# Reshaping an antibody interface against excisionase

The target is a bacterial excisionase: MNNTDVPIWEKYTLSIEEASRYFRIGEKKLRKLAEENLDSGWVIVNGNRIQIKRKQFEKIIDTLDEI

The starting antibody Fv, with its heavy chain (HC) and light chain (LC) each numbered sequentially, is: VH: QVQLVQSGAEVKKPGSSVKVSCKASGGTSGNLIISWVRQAPGQGLEWMGWIMAFSGKTNYAQKFQGRVIITADESSNTAYMELNSLKSEDTAVYYCAKDNLYLSPSSFRLQILGSDIWGQGTMVTVSS VL: DIVLTQTPLSLPVSLGDQASISCRSSQSLVDSDGNNLLHWYLQKPGQSPKLLIYKASNRFSGVPDRFSGSGSGTDFTLKISRVEAEDLGVYFCSQSLSMETITFGAGTKLELK

Computed backbone of the complex, before any changes:
């Protein structure tokens, strides 16, 4: 087994690129959104990388009418 | 539509603590941001703090920092507000309310646009 | 904290009157998008507050069009074109310019003469 077998919809954390594909939000926009909301509970900083907690960000999207 | 149902009225002695519950029902929004607001008899509204229920992230008004603890149990869709070291001036109706979120397109920051769903209120009386 | 000053604190009216309630902020409530983050609530006797207006001028769902909000920056007004009995109660303005500090005005009691 290798880690490439975990589909995006089953991952707990997503890279910006993966989250961009999953949420259909442009990478630049998503990175800026994460950077501006580091303390909002859906963003993890992993070393120099920003990662998105998939399920947590789904809950944020659920409360918004526009993005 | 989500409804917020709060626990019943309480009578407390000075120096004790109270914990009020706020259960979300009639909906399944797992991303509730719940504010707590109190109102002393004959007085105005005073915001105490909020919680993002899914993450447990909280923010407290400076006046209550160190005395208030807001928590949430996502599995039961219930938020809690605990106020410690009660004094007679803490006698009030305590409300929970669901906050509306807005994502700023220019700053990319989340903002609150008021509270559209309110619990029925919980009277807390502090007397010796 | 941002202080909101409401005037008047008590507003006696007859049914059918036009009513006007002021809210002044200690600092500008304009965000980076040009939105005024000032909201209005009505608390009827014995009830929880209800949202009327958000972002200074937007009526919340189900709010009658006799309610209108206006103003920008630091000065805001709620108007009721024809007061009805169901409009009686206490009106609060509230600001949410930052998620970290939410404040309310002291309230304006709309009551019958």
């Amino acid at each position: 087994m290798n880690n490439t077998d975990v589909p995006i919809w089953e991952k707990y954390t997503l890279s910006i690129e993966e989250a961009s594909r999953y949420f259909r939000i442009g990478e630049k926009k998503l990175r800026k959104l994460a950077e501006e909301n580091l303390d909002s509970g859906w963003v993890i900083v992993n070393g120099n990388r920003i990662q998105i907690k998939r399920k947590q960000f789904e809950k944020i999207i659920d409360t918004l009418d526009e993005i | 539509q989500v409804q917020l149902v709060q626990s019943g009225a309480e009578v407390k002695k000075p120096g004790s603590s109270v914990k009020v519950s706020c259960k979300a029902s009639g909906g399944t929004s797992g991303n509730l941001i719940i504010s707590w607001v109190r109102q002393a008899p004959g007085q105005g509204l005073e915001w105490m703090g909020w919680i993002m229920a899914f993450s447990g992230k909280t923010n407290y008004a400076q006046k209550f920092q160190g005395r208030v603890i807001i928590t949430a149990d996502e599995s039961s869709n219930t938020a809690y507000m605990e106020l410690n070291s009660l004094k007679s001036e803490d006698t009030a109706v305590y409300y929970c309310a669901k906050d509306n979120l807005y994502l700023s397109p220019s700053s990319f920051r989340l903002q609150i646009l008021g509270s559209d769903i309110w619990g029925q209120g919980t009277m807390v009386t502090v007397s010796s | 904290d941002i202080v909101l000053t409401q005037t008047p604190l008590s507003l006696p009216v007859s049914l059918g009157d036009q009513a006007s309630i002021s809210c002044r902020s200690s600092q500008s409530l304009v965000d980076s998008d040009g939105n005024n983050l000032l909201h209005w609530y009505l608390q009827k006797p014995g009830q929880s507050p209800k949202l009327l207006i958000y972002k200074a001028s937007n009526r919340f769902s189900g709010v009658p069009d006799r309610f209108s909000g206006s103003g920008s920056g630091t000065d805001f007004t709620l108007k009721i074109s024809r007061v009805e009995a169901e409009d009686l109660g206490v009106y609060f303005c509230s600001q949410s310019l930052s998620m970290e500090t939410i404040t309310f005005g002291a309230g304006t009691k709309l009551e019958l003469k």

Every structure and outcome here comes from prediction, with no binding measured in the lab.

## CDR-H2 and CDR-H3

What does HC M52Q do to the starting design? Predicted affinity falls. HC Met52, in CDR-H2, rests against Ser40 in a target loop, and with glutamine the complex cannot be placed reliably. The side chains are similar in length, so the polar amide may suit this spot less well than methionine's flexible, nonpolar tip. The start remains the working design.

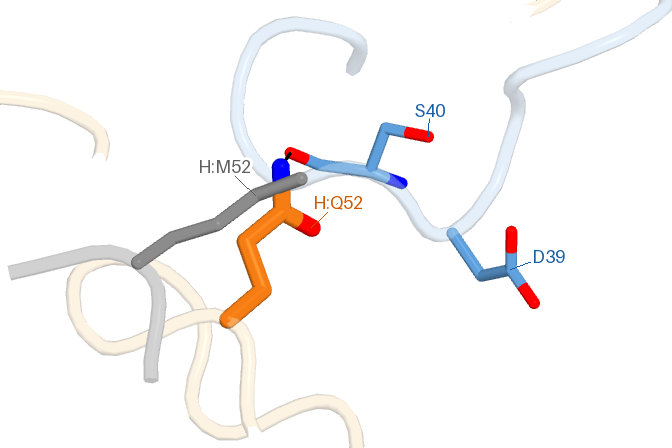
HC M52Q beside target Asp39 and Ser40, with the old side chain in gray, the new one in orange and target residues in blue. Throughout, dashed lines are the polar contacts of just the one model drawn; the discussion ignores those that don't recur across predictions.

How do the CDR-H3 replacements HC Y102A, F108G and L110Y fare together? The modelled interaction gets weaker, and its geometry is uncertain. HC Tyr102 only grazes target Leu64, whereas HC Phe108 lies across Lys29, Lys32, Leu33 and Glu36 on a target helix, and HC Leu110 meets target Ile60. Removing the broad Phe108 contact is a plausible cost, though the effects cannot be separated.

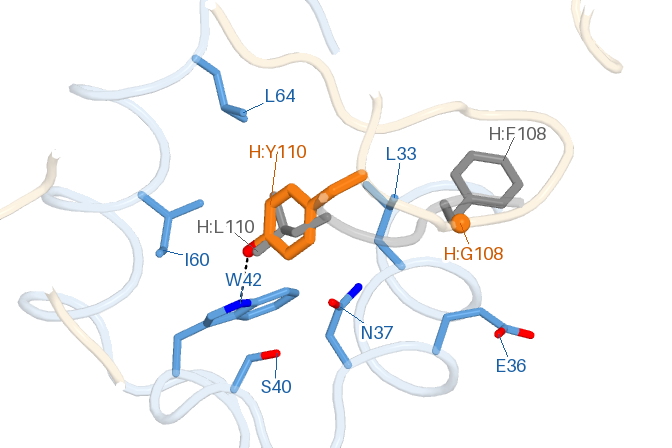
HC F108G and L110Y among target residues including Leu33, Glu36, Trp42 and Ile60.

What about HC F54T, L103I and L113G? Predicted affinity rises sharply, and this variant becomes the working design. HC Phe54 leaned on target Gln56, Lys59 and Ile60. The smaller threonine keeps Lys59 and hydrogen-bonds to the backbone of target Ser40, which HC Ser55 now touches too. HC Ile103 retains target Leu33 and Leu64 and adds Ile67, while HC position 113 has no lasting contact either way. Elsewhere, HC Leu110 settles against target Asn37 and HC Arg109 loses its packing with target Glu36. The new hydrogen bond and wider hydrophobic contact may both contribute.

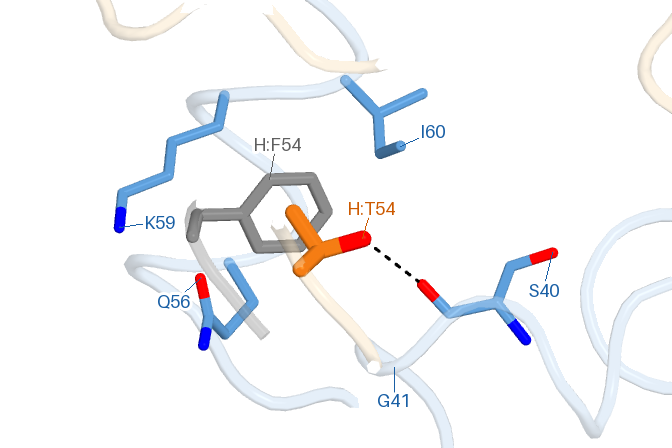
HC F54T with target Ser40, Gly41, Gln56, Lys59 and Ile60.

What happens with HC T54F, S55L and F108G? Predicted binding is greatly reduced, and no trustworthy arrangement emerges. Restoring phenylalanine removes the HC Thr54 hydroxyl, leucine adds bulk beside target Ser40, and glycine leaves no side chain to cover the target's Leu33 helix. Any of these could be responsible.

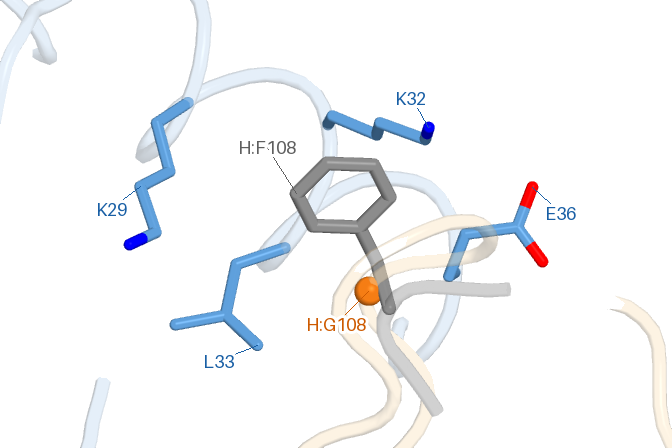
HC F108G opposite target Lys29, Lys32, Leu33 and Glu36.

## CDR-H1 and the surface around target Ile60

How does the interface respond to HC G30M, L32I and L110F? The modelled interaction gets stronger, and all three replacements join the working design. In CDR-H1, HC Met30 brushes target Thr63, and HC Ile32 keeps leucine's contacts with target Lys59, Ile60 and Thr63. HC Phe110 preserves a backbone hydrogen bond to target Asn37 and extends beyond Asn37 and Ile60 to Ser40 and Trp42. HC Thr54 also gains a backbone hydrogen bond to target Gln56. The ring's fuller coverage of a partly hydrophobic surface is an appealing explanation, but it is not tested alone.

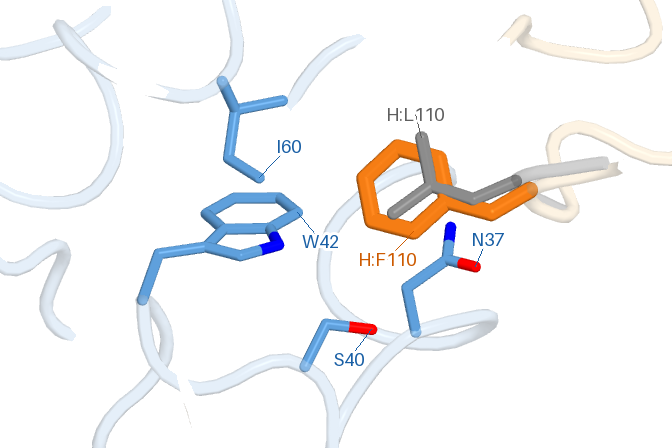
HC L110F with target Asn37, Ser40, Trp42 and Ile60.

## Around target Glu36 and Asp39

Where do HC S55Q, I103W and R109T lead? Predicted affinity falls steeply, leaving the binding mode unresolved. In the working design, HC Ser55 hydrogen-bonds to the backbone of target Asp39, HC Ile103 sits between target Leu33 and Leu64, and HC Arg109 forms a salt bridge with target Glu36. Glutamine and tryptophan may crowd their sites, and threonine cannot supply the charge.

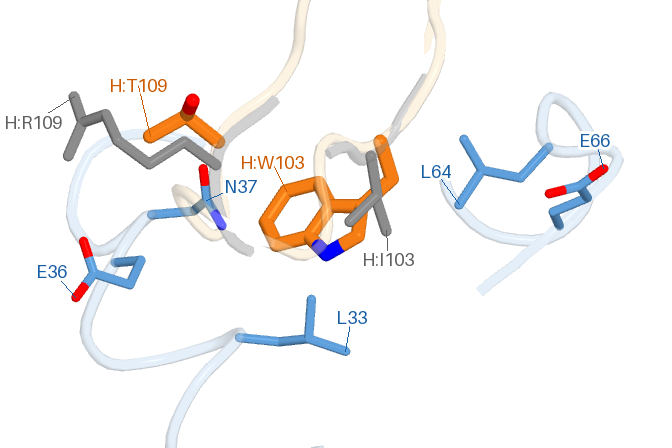
HC I103W and R109T, overlaid on the earlier design's pose, near target Leu33, Glu36 and Leu64.

What is the effect of HC S29D, K57L and F108M? Predicted binding is essentially unchanged, so the working design stays. HC Asp29 presses against the like-charged target Asp62, which serine only skimmed. HC Leu57 gives up lysine's salt bridge with target Asp39, and HC Thr54 loses its bond to target Gln56. HC Met108 keeps target Lys29, Lys32 and Leu33 but not Glu36. Either these losses matter little or something, perhaps the methionine, offsets them.

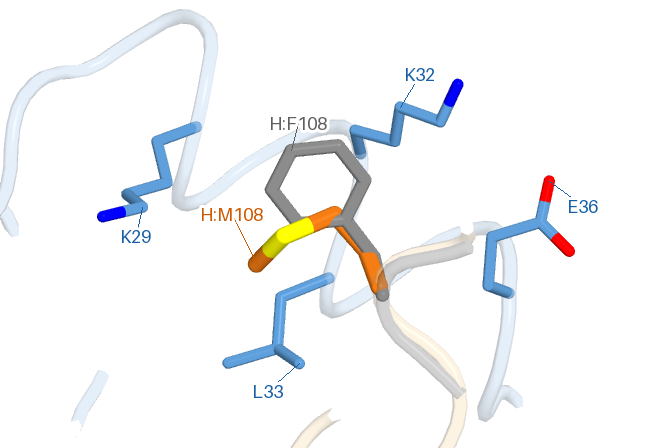
HC F108M alongside target Lys29, Lys32, Leu33 and Glu36.

What does HC S55A do on its own? The calculation strongly disfavors it. Alanine still touches target Ser40, but it has no hydroxyl to bond with the backbone of target Asp39, and HC Ile32 loses contact with target Lys59. A small polar side chain seems to suit this loop, possibly by helping to position the neighboring CDRs as well.

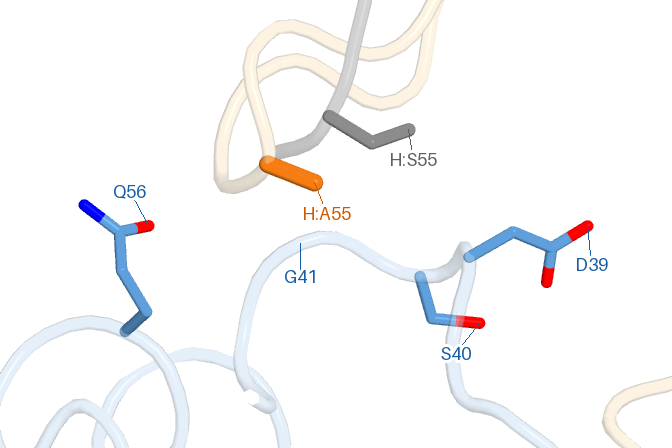
HC S55A near target Asp39, Ser40, Gly41 and Gln56.

How about the acidic replacements HC S55D, S107D and R109E? The modelled interaction gets much weaker, with no dependable placement of the antibody. HC Ser55 adjoins target Asp39, HC Ser107 lightly contacts target Glu36, and HC Arg109 pairs with that same glutamate. Each new carboxylate would therefore face an acidic residue, making repulsion a likely cause.

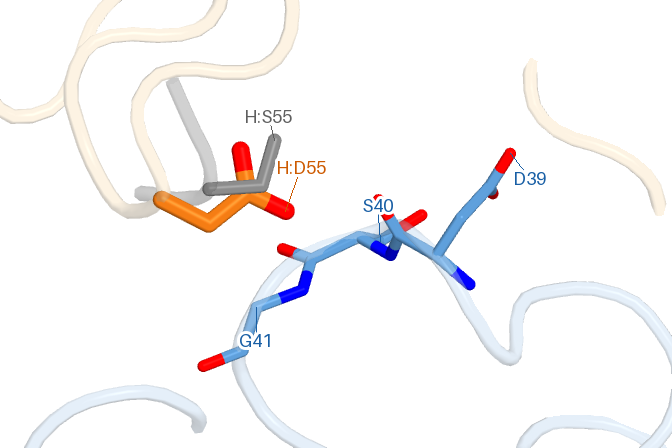
HC S55D, superimposed on the earlier design's pose, beside target Asp39, Ser40 and Gly41.

What follows from HC M52S, F108G and R109Y? Predicted affinity drops a long way, and the complex is again poorly defined. Serine shortens the side chain resting on target Ser40, glycine uncovers target Leu33, and tyrosine cannot form a salt bridge with target Glu36. The variant probably sheds too much contact at once.

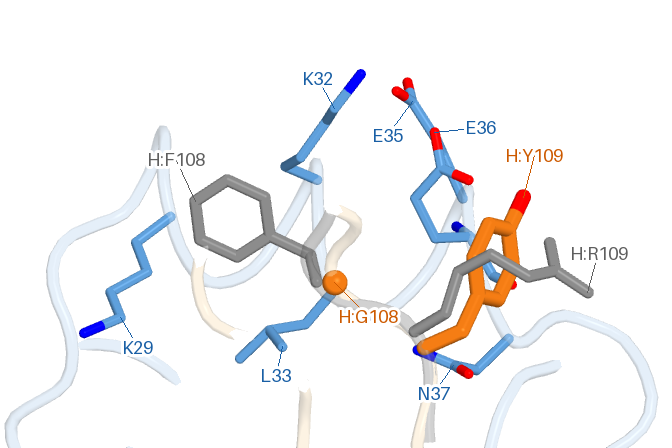
HC F108G and R109Y, placed on the earlier design's pose, with target residues including Lys32, Leu33 and Glu36.

## CDR-H3 against target Leu33 and Leu64

What do HC M52T, I103G and F110N bring? Predicted binding is sharply reduced, and the model cannot settle on a docked structure. The original side chains cover target Ser40, the Leu33 and Leu64 pair, and the Trp42 and Ile60 pair, respectively. Smaller or more polar substitutes would presumably leave much of that hydrophobic surface unmatched.

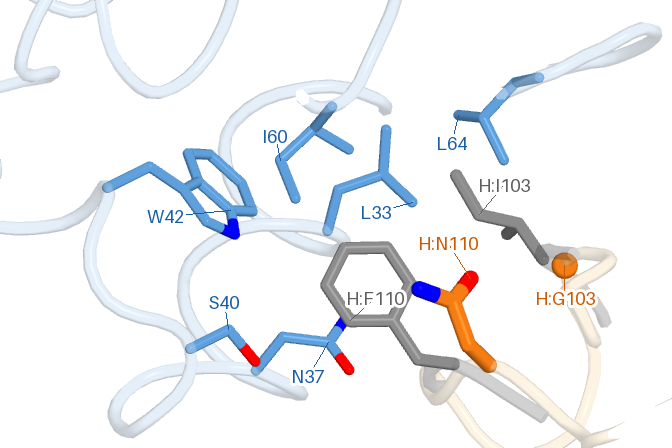
HC F110N and I103G, mapped onto the earlier design's pose, near target Leu33, Trp42, Ile60 and Leu64.

How does HC Y102L fare alone? Predicted affinity rises, and leucine enters the working design. Both side chains make only glancing contact with target Leu64, so the contacts do not explain the gain. HC Ser55 even loses its hydrogen bond to target Asp39, suggesting that this bond is not the whole reason serine outperforms alanine there.

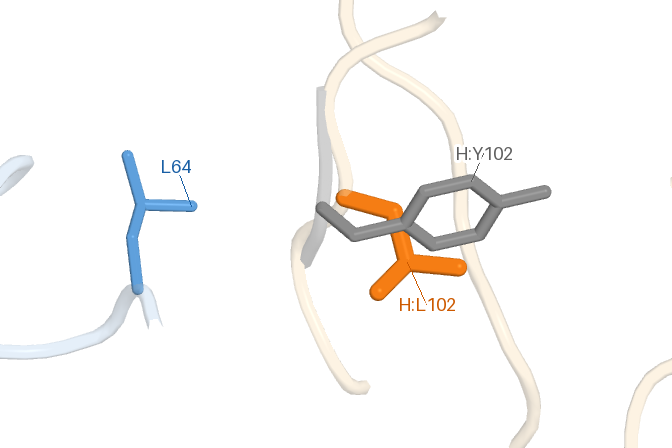
HC Y102L next to target Leu64.

And HC F108L by itself? Predicted binding is improved, so this replacement is carried forward too. Leucine keeps target Lys29, Lys32 and Leu33, along with the backbone hydrogen bond to target Asn37. It lets go of target Glu36, against which HC Arg109 now nestles. A compact hydrophobic group may be enough to cover the leucine and the lysines' carbon chains while leaving the glutamate to a charged partner.

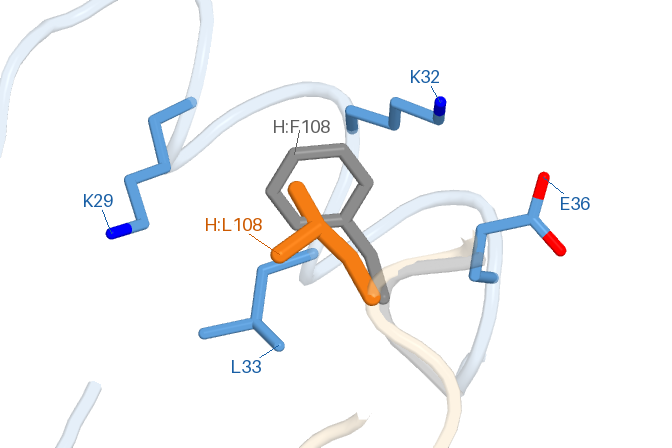
HC F108L against target Lys29, Lys32, Leu33 and Glu36.

## The two target helices and the loop between them

What comes of HC I32T, K57Y and L101F? The variant is heavily disfavored by the calculation, and the antibody shifts on the target. HC Thr32 loses target Lys59 and Ile60 and scarcely reaches Thr63. HC Tyr57 trades the salt bridge with target Asp39 for a hydrogen bond to its backbone and a contact with Ser40. HC Phe101 keeps target Ile60 and Leu64, adds Thr63, and bonds through its backbone to Asp65. Meanwhile, HC Met52 and Thr54 leave target Ser40 for the Ile60 helix, and HC Met30 loses its contact with target Lys59. The new contacts apparently fail to repay the lost ones.

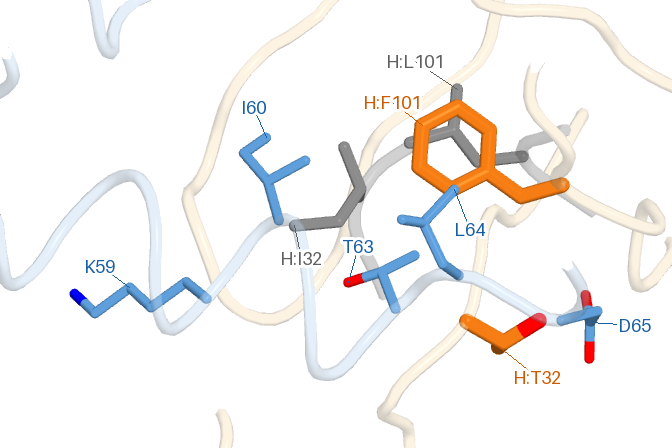
HC L101F and I32T with target Lys59, Ile60, Thr63, Leu64 and Asp65.

What is the result of HC I32Q, S55G and L108I? Predicted affinity falls markedly, and the pose is in doubt. Glutamine brings an amide to the hydrophobic contact with target Ile60, and glycine removes the serine beside target Ser40. Isoleucine branches closer to the backbone than leucine and may fit the target's Leu33 helix differently, but it cannot be singled out.

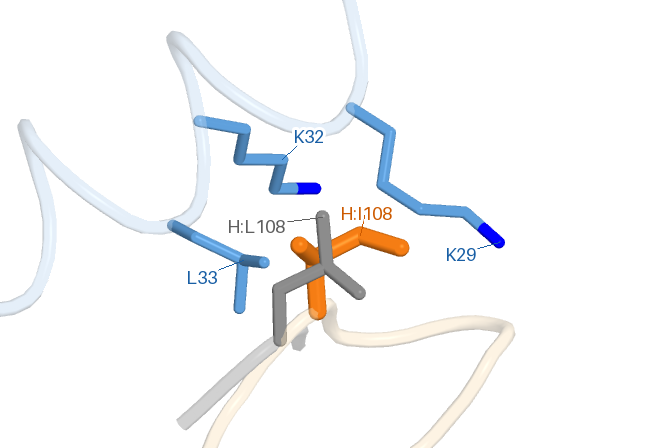
HC L108I facing target Lys29, Lys32 and Leu33.

How do HC M52H, S106W and F110N turn out? The modelled interaction is far weaker, without a credible bound structure. Histidine puts a rigid polar ring where methionine meets target Ser40. HC Ser106 lies close enough to target Lys32 for a backbone hydrogen bond, so tryptophan may not fit. Asparagine removes the ring that covers target Trp42 and Ile60.

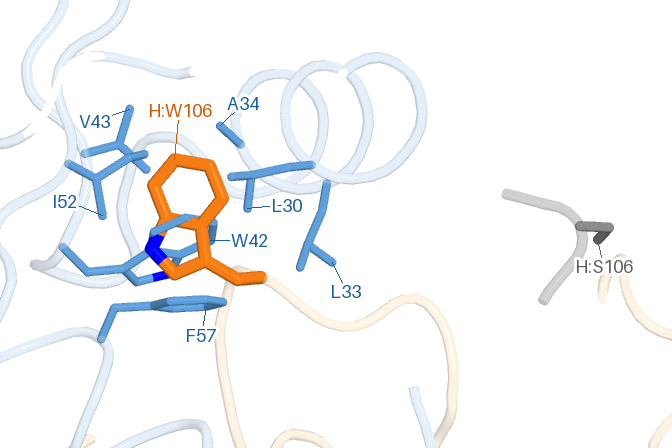
HC S106W, laid over the earlier design's pose, among target residues including Leu30, Leu33, Trp42 and Phe57.

## What excisionase wants from a binder

The best design carries HC G30M, L32I, F54T, Y102L, L103I, F108L, L110F and L113G, with the LC unchanged. Its interface is confidently modelled, and its predicted binding is far better than that of the start.

Its sequence is: VH: QVQLVQSGAEVKKPGSSVKVSCKASGGTSMNIIISWVRQAPGQGLEWMGWIMATSGKTNYAQKFQGRVIITADESSNTAYMELNSLKSEDTAVYYCAKDNLLISPSSLRFQIGGSDIWGQGTMVTVSS VL: DIVLTQTPLSLPVSLGDQASISCRSSQSLVDSDGNNLLHWYLQKPGQSPKLLIYKASNRFSGVPDRFSGSGSGTDFTLKISRVEAEDLGVYFCSQSLSMETITFGAGTKLELK

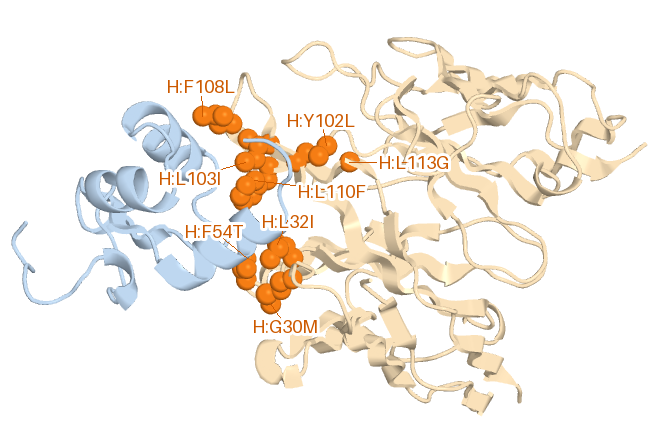
The final complex, with the target in pale blue, the binder in pale orange and the side chains that differ from the start as orange spheres.

The predictions favor hydrophobic HC side chains over the target's nonpolar surface: Leu108 against Leu33 and the nearby lysines, Ile103 across Leu33, Leu64 and Ile67, Phe110 over Trp42 and Ile60, and Ile32 and Leu101 around Ile60. At the target's Ser40 loop, they favor flexible HC Met52 with small, hydroxyl-bearing HC Thr54 and Ser55. HC Leu102 is also preferred to tyrosine, for reasons that remain unclear.

Complementary charges complete the modelled interface, with HC Arg109, Lys57 and framework Glu74 pairing with target Glu36, Asp39 and Lys59, respectively, although the Lys57 bridge may be dispensable.

The calculations argue against glutamine at HC 52 and alanine at HC 55, each tested alone. From combined replacements, they also suggest avoiding acids opposite target Glu36 and Asp39, glycine or polar residues at the hydrophobic contacts, and tryptophan at HC 103 or 106.